User: What is the target, and where does the binder sit on it?

Model: It is a DUF6483 family protein from Thermocaproicibacter melissae, possibly just one domain of it. The site is largely helical, with neighboring loops, and combines aromatic and aliphatic side chains with charged and polar ones. All structures and binding effects discussed here are predictions, not measurements.

User: Here is the target sequence: MFYENDWVMRQINMLVQFAARVIFHKDTVEYDIEDESNLTDTDDLYLKIQKLLQEGKICEAEDLLFENRSDTEAYLTLALDFYQKLSKMSDEELEQHNFSRQEIYDGLKEVLFRFKGMPELPVEL

And here is the starting design, an 85-residue minibinder: SPRAEAEARVLRVLSVQMSILREVVEGRMSEAEAARATLDYHVEYLRRYGGEDPFEREVLENLGGRSPADLAAQVERLEERERRR

This is the structural model for those sequences.
Amino acid sequence: MFYENDWVMRQINMLVQFAARVIFHKDTVEYDIEDESNLTDTDDLYLKIQKLLQEGKICEAEDLLFENRSDTEAYLTLALDFYQKLSKMSDEELEQHNFSRQEIYDGLKEVLFRFKGMPELPVEL
Amino acid sequence: SPRAEAEARVLRVLSVQMSILREVVEGRMSEAEAARATLDYHVEYLRRYGGEDPFEREVLENLGGRSPADLAAQVERLEERERRR
Repeated sequence: MFYENDWVMRQINMLVQFAARVIFHKDTVEYDIEDESNLTDTDDLYLKIQKLLQEGKICEAEDLLFENRSDTEAYLTLALDFYQKLSKMSDEELEQHNFSRQEIYDGLKEVLFRFKGMPELPVEL
Repeated sequence: SPRAEAEARVLRVLSVQMSILREVVEGRMSEAEAARATLDYHVEYLRRYGGEDPFEREVLENLGGRSPADLAAQVERLEERERRR
């Protein structure tokens, strides 16, 4: 059985933007280095994650993201930016790098649950 | 406070959307079924709580950048696509 999940990835992207609106009162989660001559710890993490993603090492990038978890707004922005970027990849690209739509969902859930104390999931439908 | 209550309700909507997404990702709902569940939830939510807090209403009406009418059209397109498979 084969699924075409354009809708799923669009929902992930919209959920990331929705979280940004509710949590940060912002329209975007795009991570941005403010001062390239004075990098923060989160800026260093961002650069390492971007390099891993460029090399197709999605699982390793996610591992590094969670190993360096922080309660800061900068970290949450980086984490949301990460899942937004993954949501724009095709199923084929994700599968080639041993990643999946379920892993994007699981990671996004973990990030949001830890940050705002979201209601228990699953919520009755 | 009324604002804090509105924020809590909006976070609940996020949680519901995450649950619907899980059902699709795990293969228990089709995309059309999930889109309809999303529409139904937002319509009922806006009916019950809409109009009391401008922040809440703006966020909910624009979740995914679409009005309830746009969501309904999306549901119809997805249901039609599934009938043709």

What does the binder substitution A34Y do?

Model: Ala34, in binder helix 2, rests against target Trp7. The mutant is predicted to bind more weakly, so the starting design remains the incumbent, the best so far. Tyrosine reaches target Gln11 as well as Trp7, but helix 1 contacts rearrange, with binder Leu21 losing target Val8. The ring may be too bulky here.

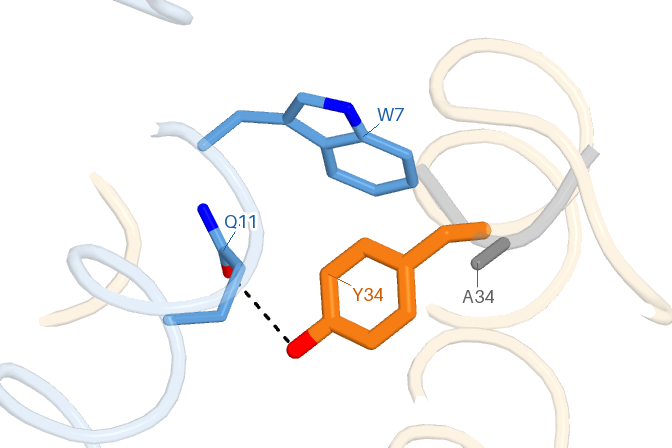
A34Y beside target Trp7 and Gln11, with the old side chain gray, the new one orange and target residues blue. Dashes in these pictures mark polar contacts in a single prediction; the text counts only contacts that most of the models share.

User: What about E58W?

Model: Glu58, in binder helix 3, forms a salt bridge with target Arg21. Predicted binding is about the same, and the incumbent stays. Tryptophan lies against target Arg21, His25 and Lys26, with a backbone hydrogen bond to Arg21, which plausibly offsets the lost charge pair.

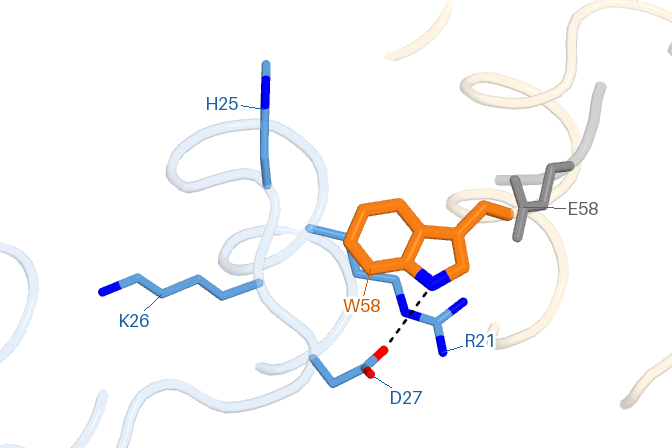
E58W with target Arg21, His25, Lys26 and Asp27.

User: And M18F together with E26G?

Model: Both are in binder helix 1. Met18 nestles among target Leu15, Tyr105, Leu108 and Lys109, with a backbone hydrogen bond to Tyr105, while Glu26 hydrogen-bonds to target Gln102. This mutant is predicted to bind more weakly and is dropped. Phenylalanine adds target Leu112, but both hydrogen bonds disappear. The rigid ring, the lost bonds or glycine's tendency to loosen helices could be responsible.

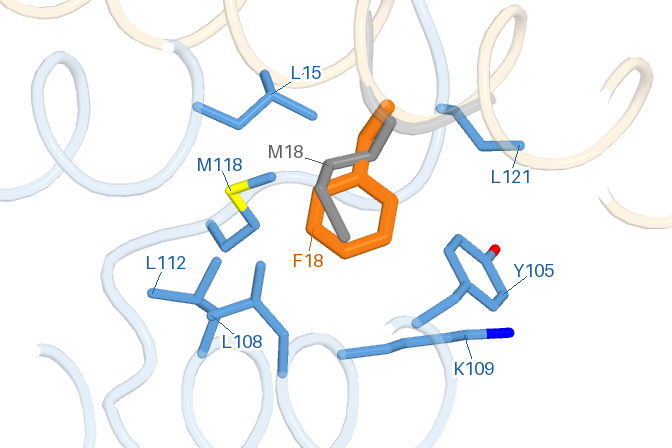
M18F among target Leu15, Tyr105, Leu108, Lys109 and Leu112.

User: How does R22Q fare?

Model: Arg22, in binder helix 1, leans on target Tyr105, near the likewise positive target Lys109. The prediction is weaker binding, so arginine stays. Glutamine removes the like-charge pairing and hydrogen-bonds to Tyr105, while binder Met18 trades target Leu108 for Leu112. These contacts do not clearly explain the loss.

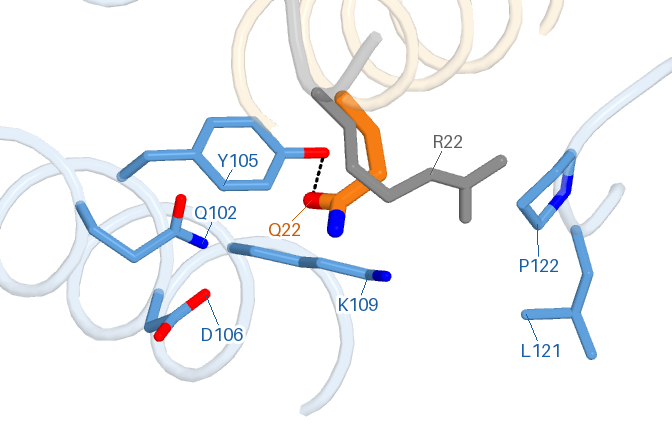
R22Q near target Tyr105 and Lys109.

User: What happens with L14M and L63Y?

Model: Leu14, in binder helix 1, meets target Leu15, Phe18, Ala19 and Met118; Leu63, in a binder loop, also meets Phe18. Together the substitutions leave predicted binding essentially unchanged, and neither is kept. Methionine retains those partners except Leu15, and tyrosine stays on Phe18, so the hydrophobic patch seems similarly covered.

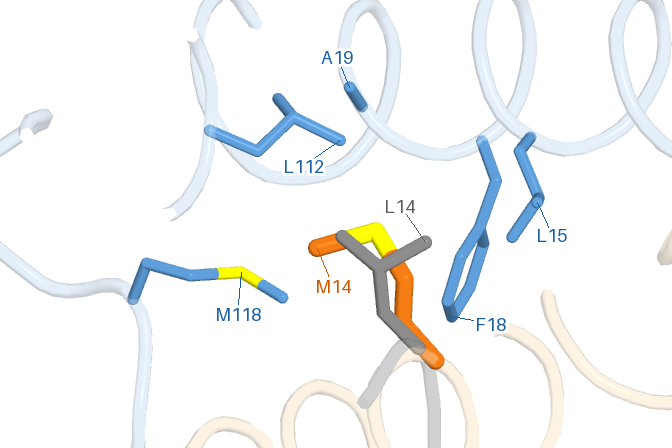
L14M with target Leu15, Phe18, Ala19 and Met118.

User: And V10I with E26D?

Model: Val10, in binder helix 1, touches target Phe18 and Val22, and binder Glu26 has its hydrogen bond to target Gln102. The pair is predicted to bind more weakly and is set aside. Isoleucine keeps valine's partners, but the shorter aspartate makes no lasting contact. Losing Gln102 is a plausible cause, as with E26G, though neither mutant changes position 26 alone.

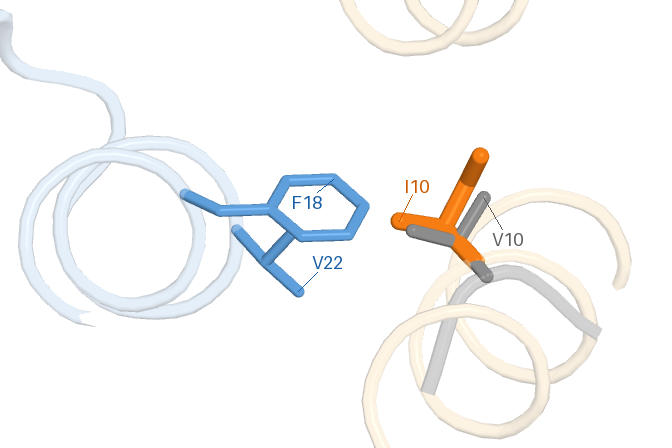
V10I against target Phe18 and Val22.

User: What do R12M and V59L do?

Model: Arg12, in binder helix 1, only grazes target Pro119 and Val123, while Val59, in binder helix 3, contacts target Phe18. Much weaker binding is predicted, so both are discarded. Methionine has no stable partner, and leucine stays on Phe18. Binder Val10 loses target Val22 and binder Met18 loses target Leu108, but the L14M and L63Y mutant tolerates those same losses, so the size of the drop is unexplained.

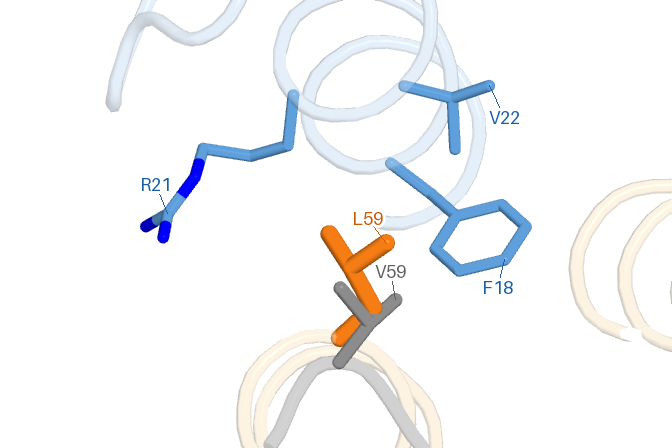
V59L near target Phe18, Arg21 and Val22.

User: How about Q17Y?

Model: Gln17, in binder helix 1, lies against target Leu15. This mutant is predicted to bind more tightly and becomes the incumbent. Tyrosine touches both Leu15 and target Phe18, and its ring probably suits that nonpolar surface better than an amide. Elsewhere, binder Leu63 reaches target Met14, binder Arg66 hydrogen-bonds to target Gln11, and binder Leu78 meets target Trp7.

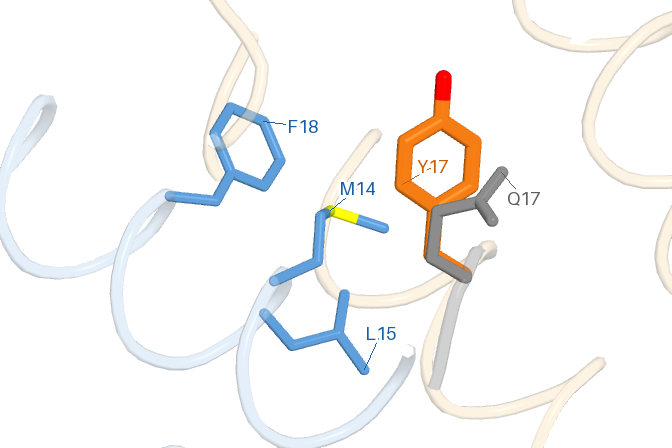
Q17Y with target Met14, Leu15 and Phe18.

User: What does L63V do on that background?

Model: The binder's loop residue Leu63 now touches target Met14 and Phe18. There is no appreciable change in predicted binding, so leucine stays. Valine keeps both partners and binder Tyr17 gains target Met14, suggesting that a smaller hydrophobic side chain suffices.

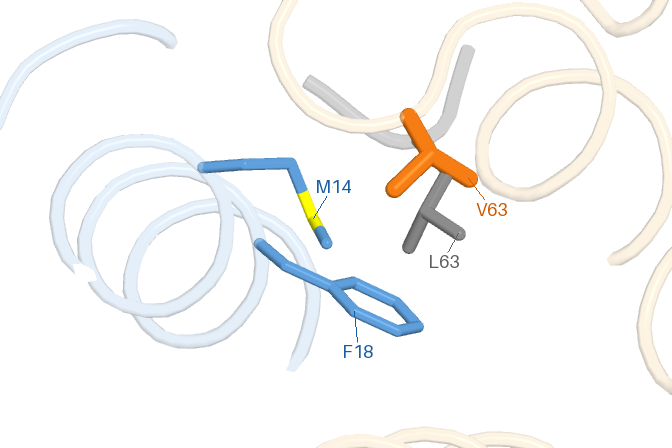
L63V beside target Met14 and Phe18.

User: And S15F with L21M?

Model: In binder helix 1, Ser15 hydrogen-bonds to the backbone of target Glu120, and Leu21 sits among target Val8, Gln11, Ile12 and Tyr105. The mutant is predicted to bind far more weakly, and the incumbent holds. Phenylalanine gives up the hydrogen bond for target Leu112, Phe113, Met118 and Pro119; methionine adds target Trp7 and Leu15. However, binder Leu14 loses target Met118, and the recent contacts from binder Arg66 and Leu78 vanish. Either substitution might disturb the fit.

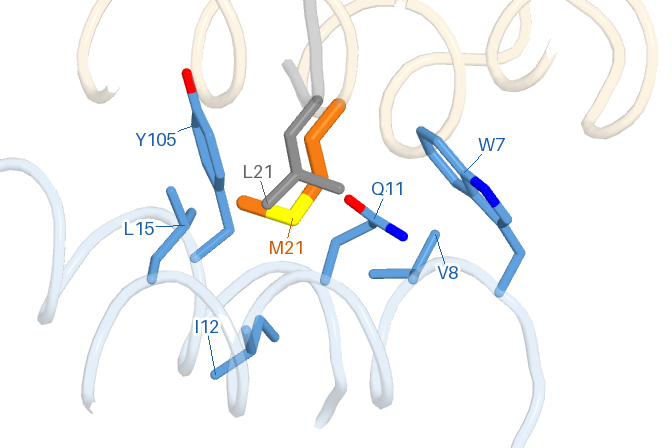
L21M among target Trp7, Val8, Gln11, Ile12, Leu15 and Tyr105.

User: What about S15Y alone?

Model: It replaces the same binder serine, bonded to the backbone of target Glu120. Binding is predicted to weaken, so it is not kept. Tyrosine contacts target Phe113, Met118, Pro119 and Leu121, but the hydrogen bond goes and binder Leu14 again loses Met118. Perhaps this ring gains its contacts at a neighbor's expense.

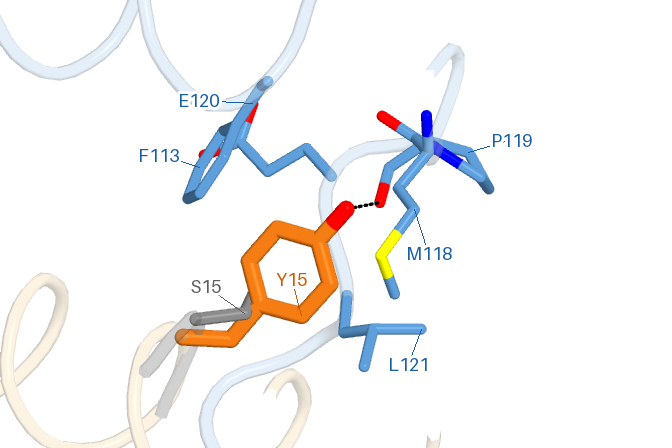
S15Y with target Phe113, Met118, Pro119, Glu120 and Leu121.

User: How do E7D and L78V turn out?

Model: Glu7, in binder helix 1, brushes target Val22 and His25; Leu78, in binder helix 4, touches target Trp7. Predicted binding is about level, and the incumbent stays. Aspartate has no persistent contact, while valine meets target Tyr3 and Trp7. The binder also shifts: its Val10 and Val13 leave target Phe18, and its Leu11 and Leu14 reach target Arg21. Gains and losses may cancel.

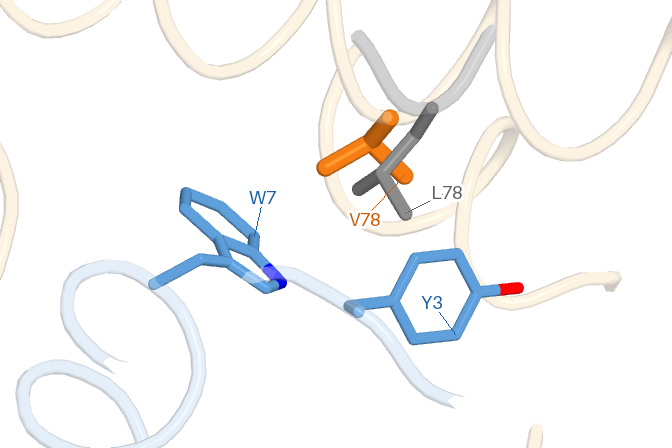
L78V near target Tyr3 and Trp7, with the old binder laid onto the new pose.

User: And R3N with S15W?

Model: Arg3, early in binder helix 1, has no regular target partner, and binder Ser15 has its bond to the target Glu120 backbone. The mutant is predicted to bind about as tightly as the incumbent and is not adopted. Asparagine also stays out of contact. Tryptophan spreads across target Lys109, Leu112, Phe113, Met118, Leu121 and Pro122, and binder Leu14 keeps Met118. Size alone therefore seems not to explain tyrosine's result.

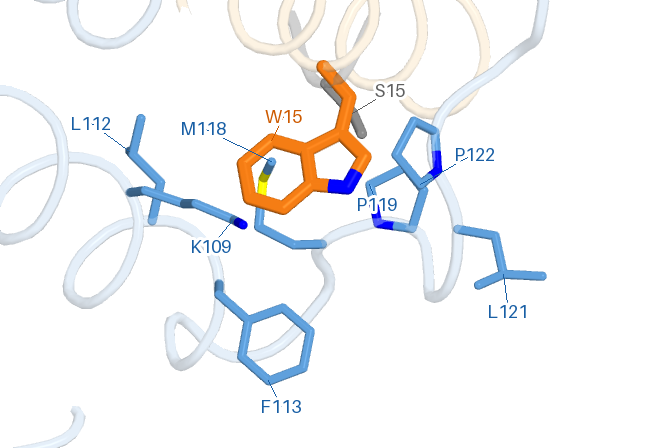
S15W with target Lys109, Leu112, Phe113, Met118, Leu121 and Pro122.

User: What happens with L11V and R22Y?

Model: In binder helix 1, Leu11 contacts target Val22, and Arg22 lies on target Tyr105 near Lys109. This combination is predicted to bind more weakly, so neither carries forward. Valine touches target Met118 instead of Val22, and tyrosine stays on Tyr105. Either could be costly, but as with R22Q, removing the positive charge brings no evident benefit.

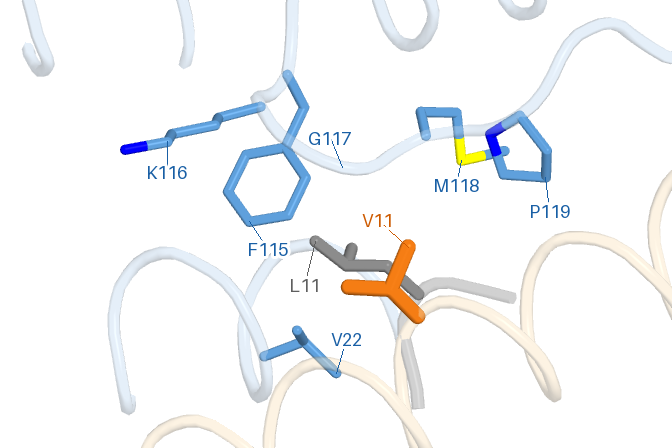
L11V near target Val22 and Met118.

User: What about V10L with S15A?

Model: Binder Val10 touches target Phe18 and Val22, and binder Ser15 bonds to the target Glu120 backbone. Tighter binding is predicted, making this the new incumbent, with Q17Y retained. Leucine keeps valine's partners, and alanine trades the hydrogen bond for contact with target Phe113. Binder Glu7 also gains a hydrogen bond to target His25, and binder Leu11 reaches target Ile23. Both new residues favor helices more than the old ones, which may help, but their contributions cannot be separated.

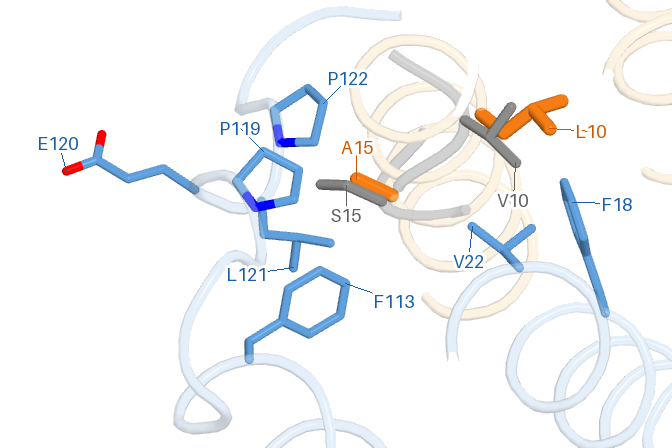
V10L and S15A with target Phe18, Val22, Phe113 and Glu120.

User: And L21W with E31M?

Model: Binder Leu21 is surrounded by target Trp7, Val8, Gln11 and Tyr105. Glu31, in binder helix 2, touches Trp7 close to the similarly charged target Asp6. The mutant is predicted to bind far more weakly and is discarded. It has no reliably predicted placement, so new contacts cannot be described. Tryptophan may overfill leucine's space, though E31M could contribute.

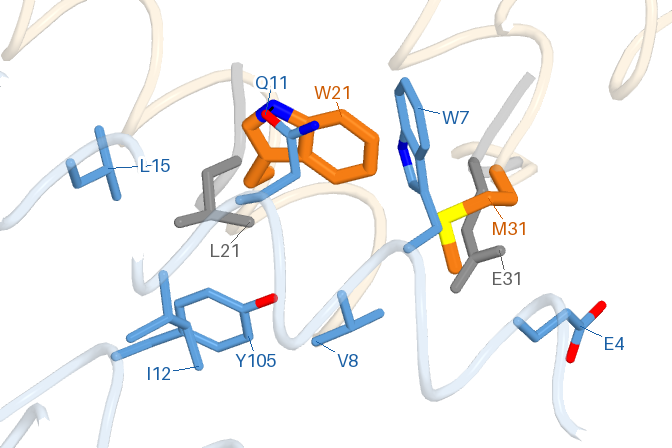
L21W and E31M near target Trp7, Val8, Gln11 and Tyr105.

User: What does E58W do in the present incumbent?

Model: Binder Glu58 still forms its salt bridge with target Arg21. Predicted binding is again much the same, so glutamate stays. Tryptophan contacts target Arg21, His25, Lys26 and Asp27, with a backbone hydrogen bond to Arg21, while binder Leu11 loses target Ile23. It looks like another even trade.

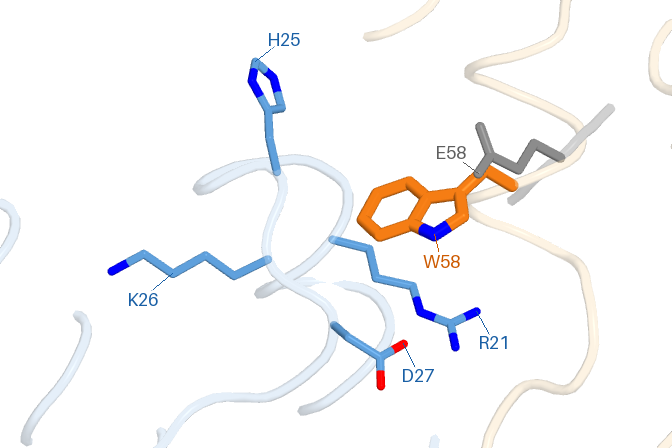
E58W alongside target Arg21, His25, Lys26 and Asp27.

User: Which design is best overall?

Model: The one carrying V10L, S15A and Q17Y. It is predicted to bind far more tightly than the starting design, with a confidently modelled interface.

Its sequence is: SPRAEAEARLLRVLAVYMSILREVVEGRMSEAEAARATLDYHVEYLRRYGGEDPFEREVLENLGGRSPADLAAQVERLEERERRR

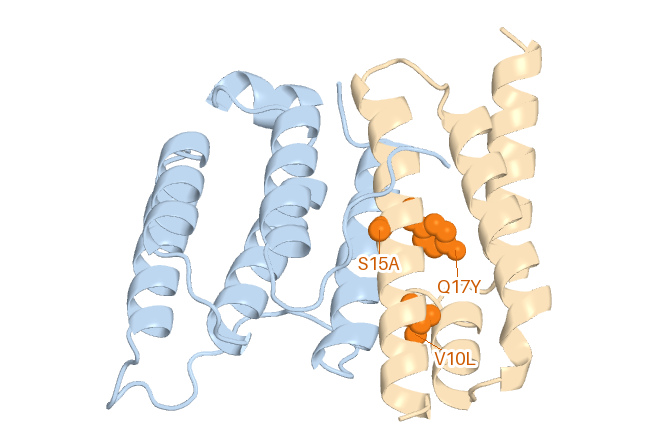
The final complex, with the target pale blue, the binder pale orange and the side chains that differ from the start as orange spheres.

User: So what does this target want from a binder?

Model: The predictions favor a largely hydrophobic face on binder helix 1. Leucines at 10, 11 and 14 and Tyr17 cover the target patch formed by Leu15, Phe18 and Val22, supported by binder Val59 and Leu63. The aromatic ring at 17 is the only gain traced to a single substitution. Further along, binder Met18 fits among target Leu15, Tyr105 and Leu108, and binder Leu21 lies by target Trp7 and Val8. Mutants replacing either fare worse, though always with a second substitution present.

At binder position 15, the predictions favor alanine, at least alongside Leu10; large rings add contacts without a predicted gain. They also favor keeping a small residue at 34, arginine at 22 and, more tentatively, glutamate at 26. Position 58 accepts glutamate or tryptophan, and 63 accepts leucine or valine. What they discourage is tyrosine at 15 or 34, probably extra bulk at 21, and the paired R12M and V59L substitutions. Here, more contacts or the removal of a like-charge pairing need not mean tighter predicted binding.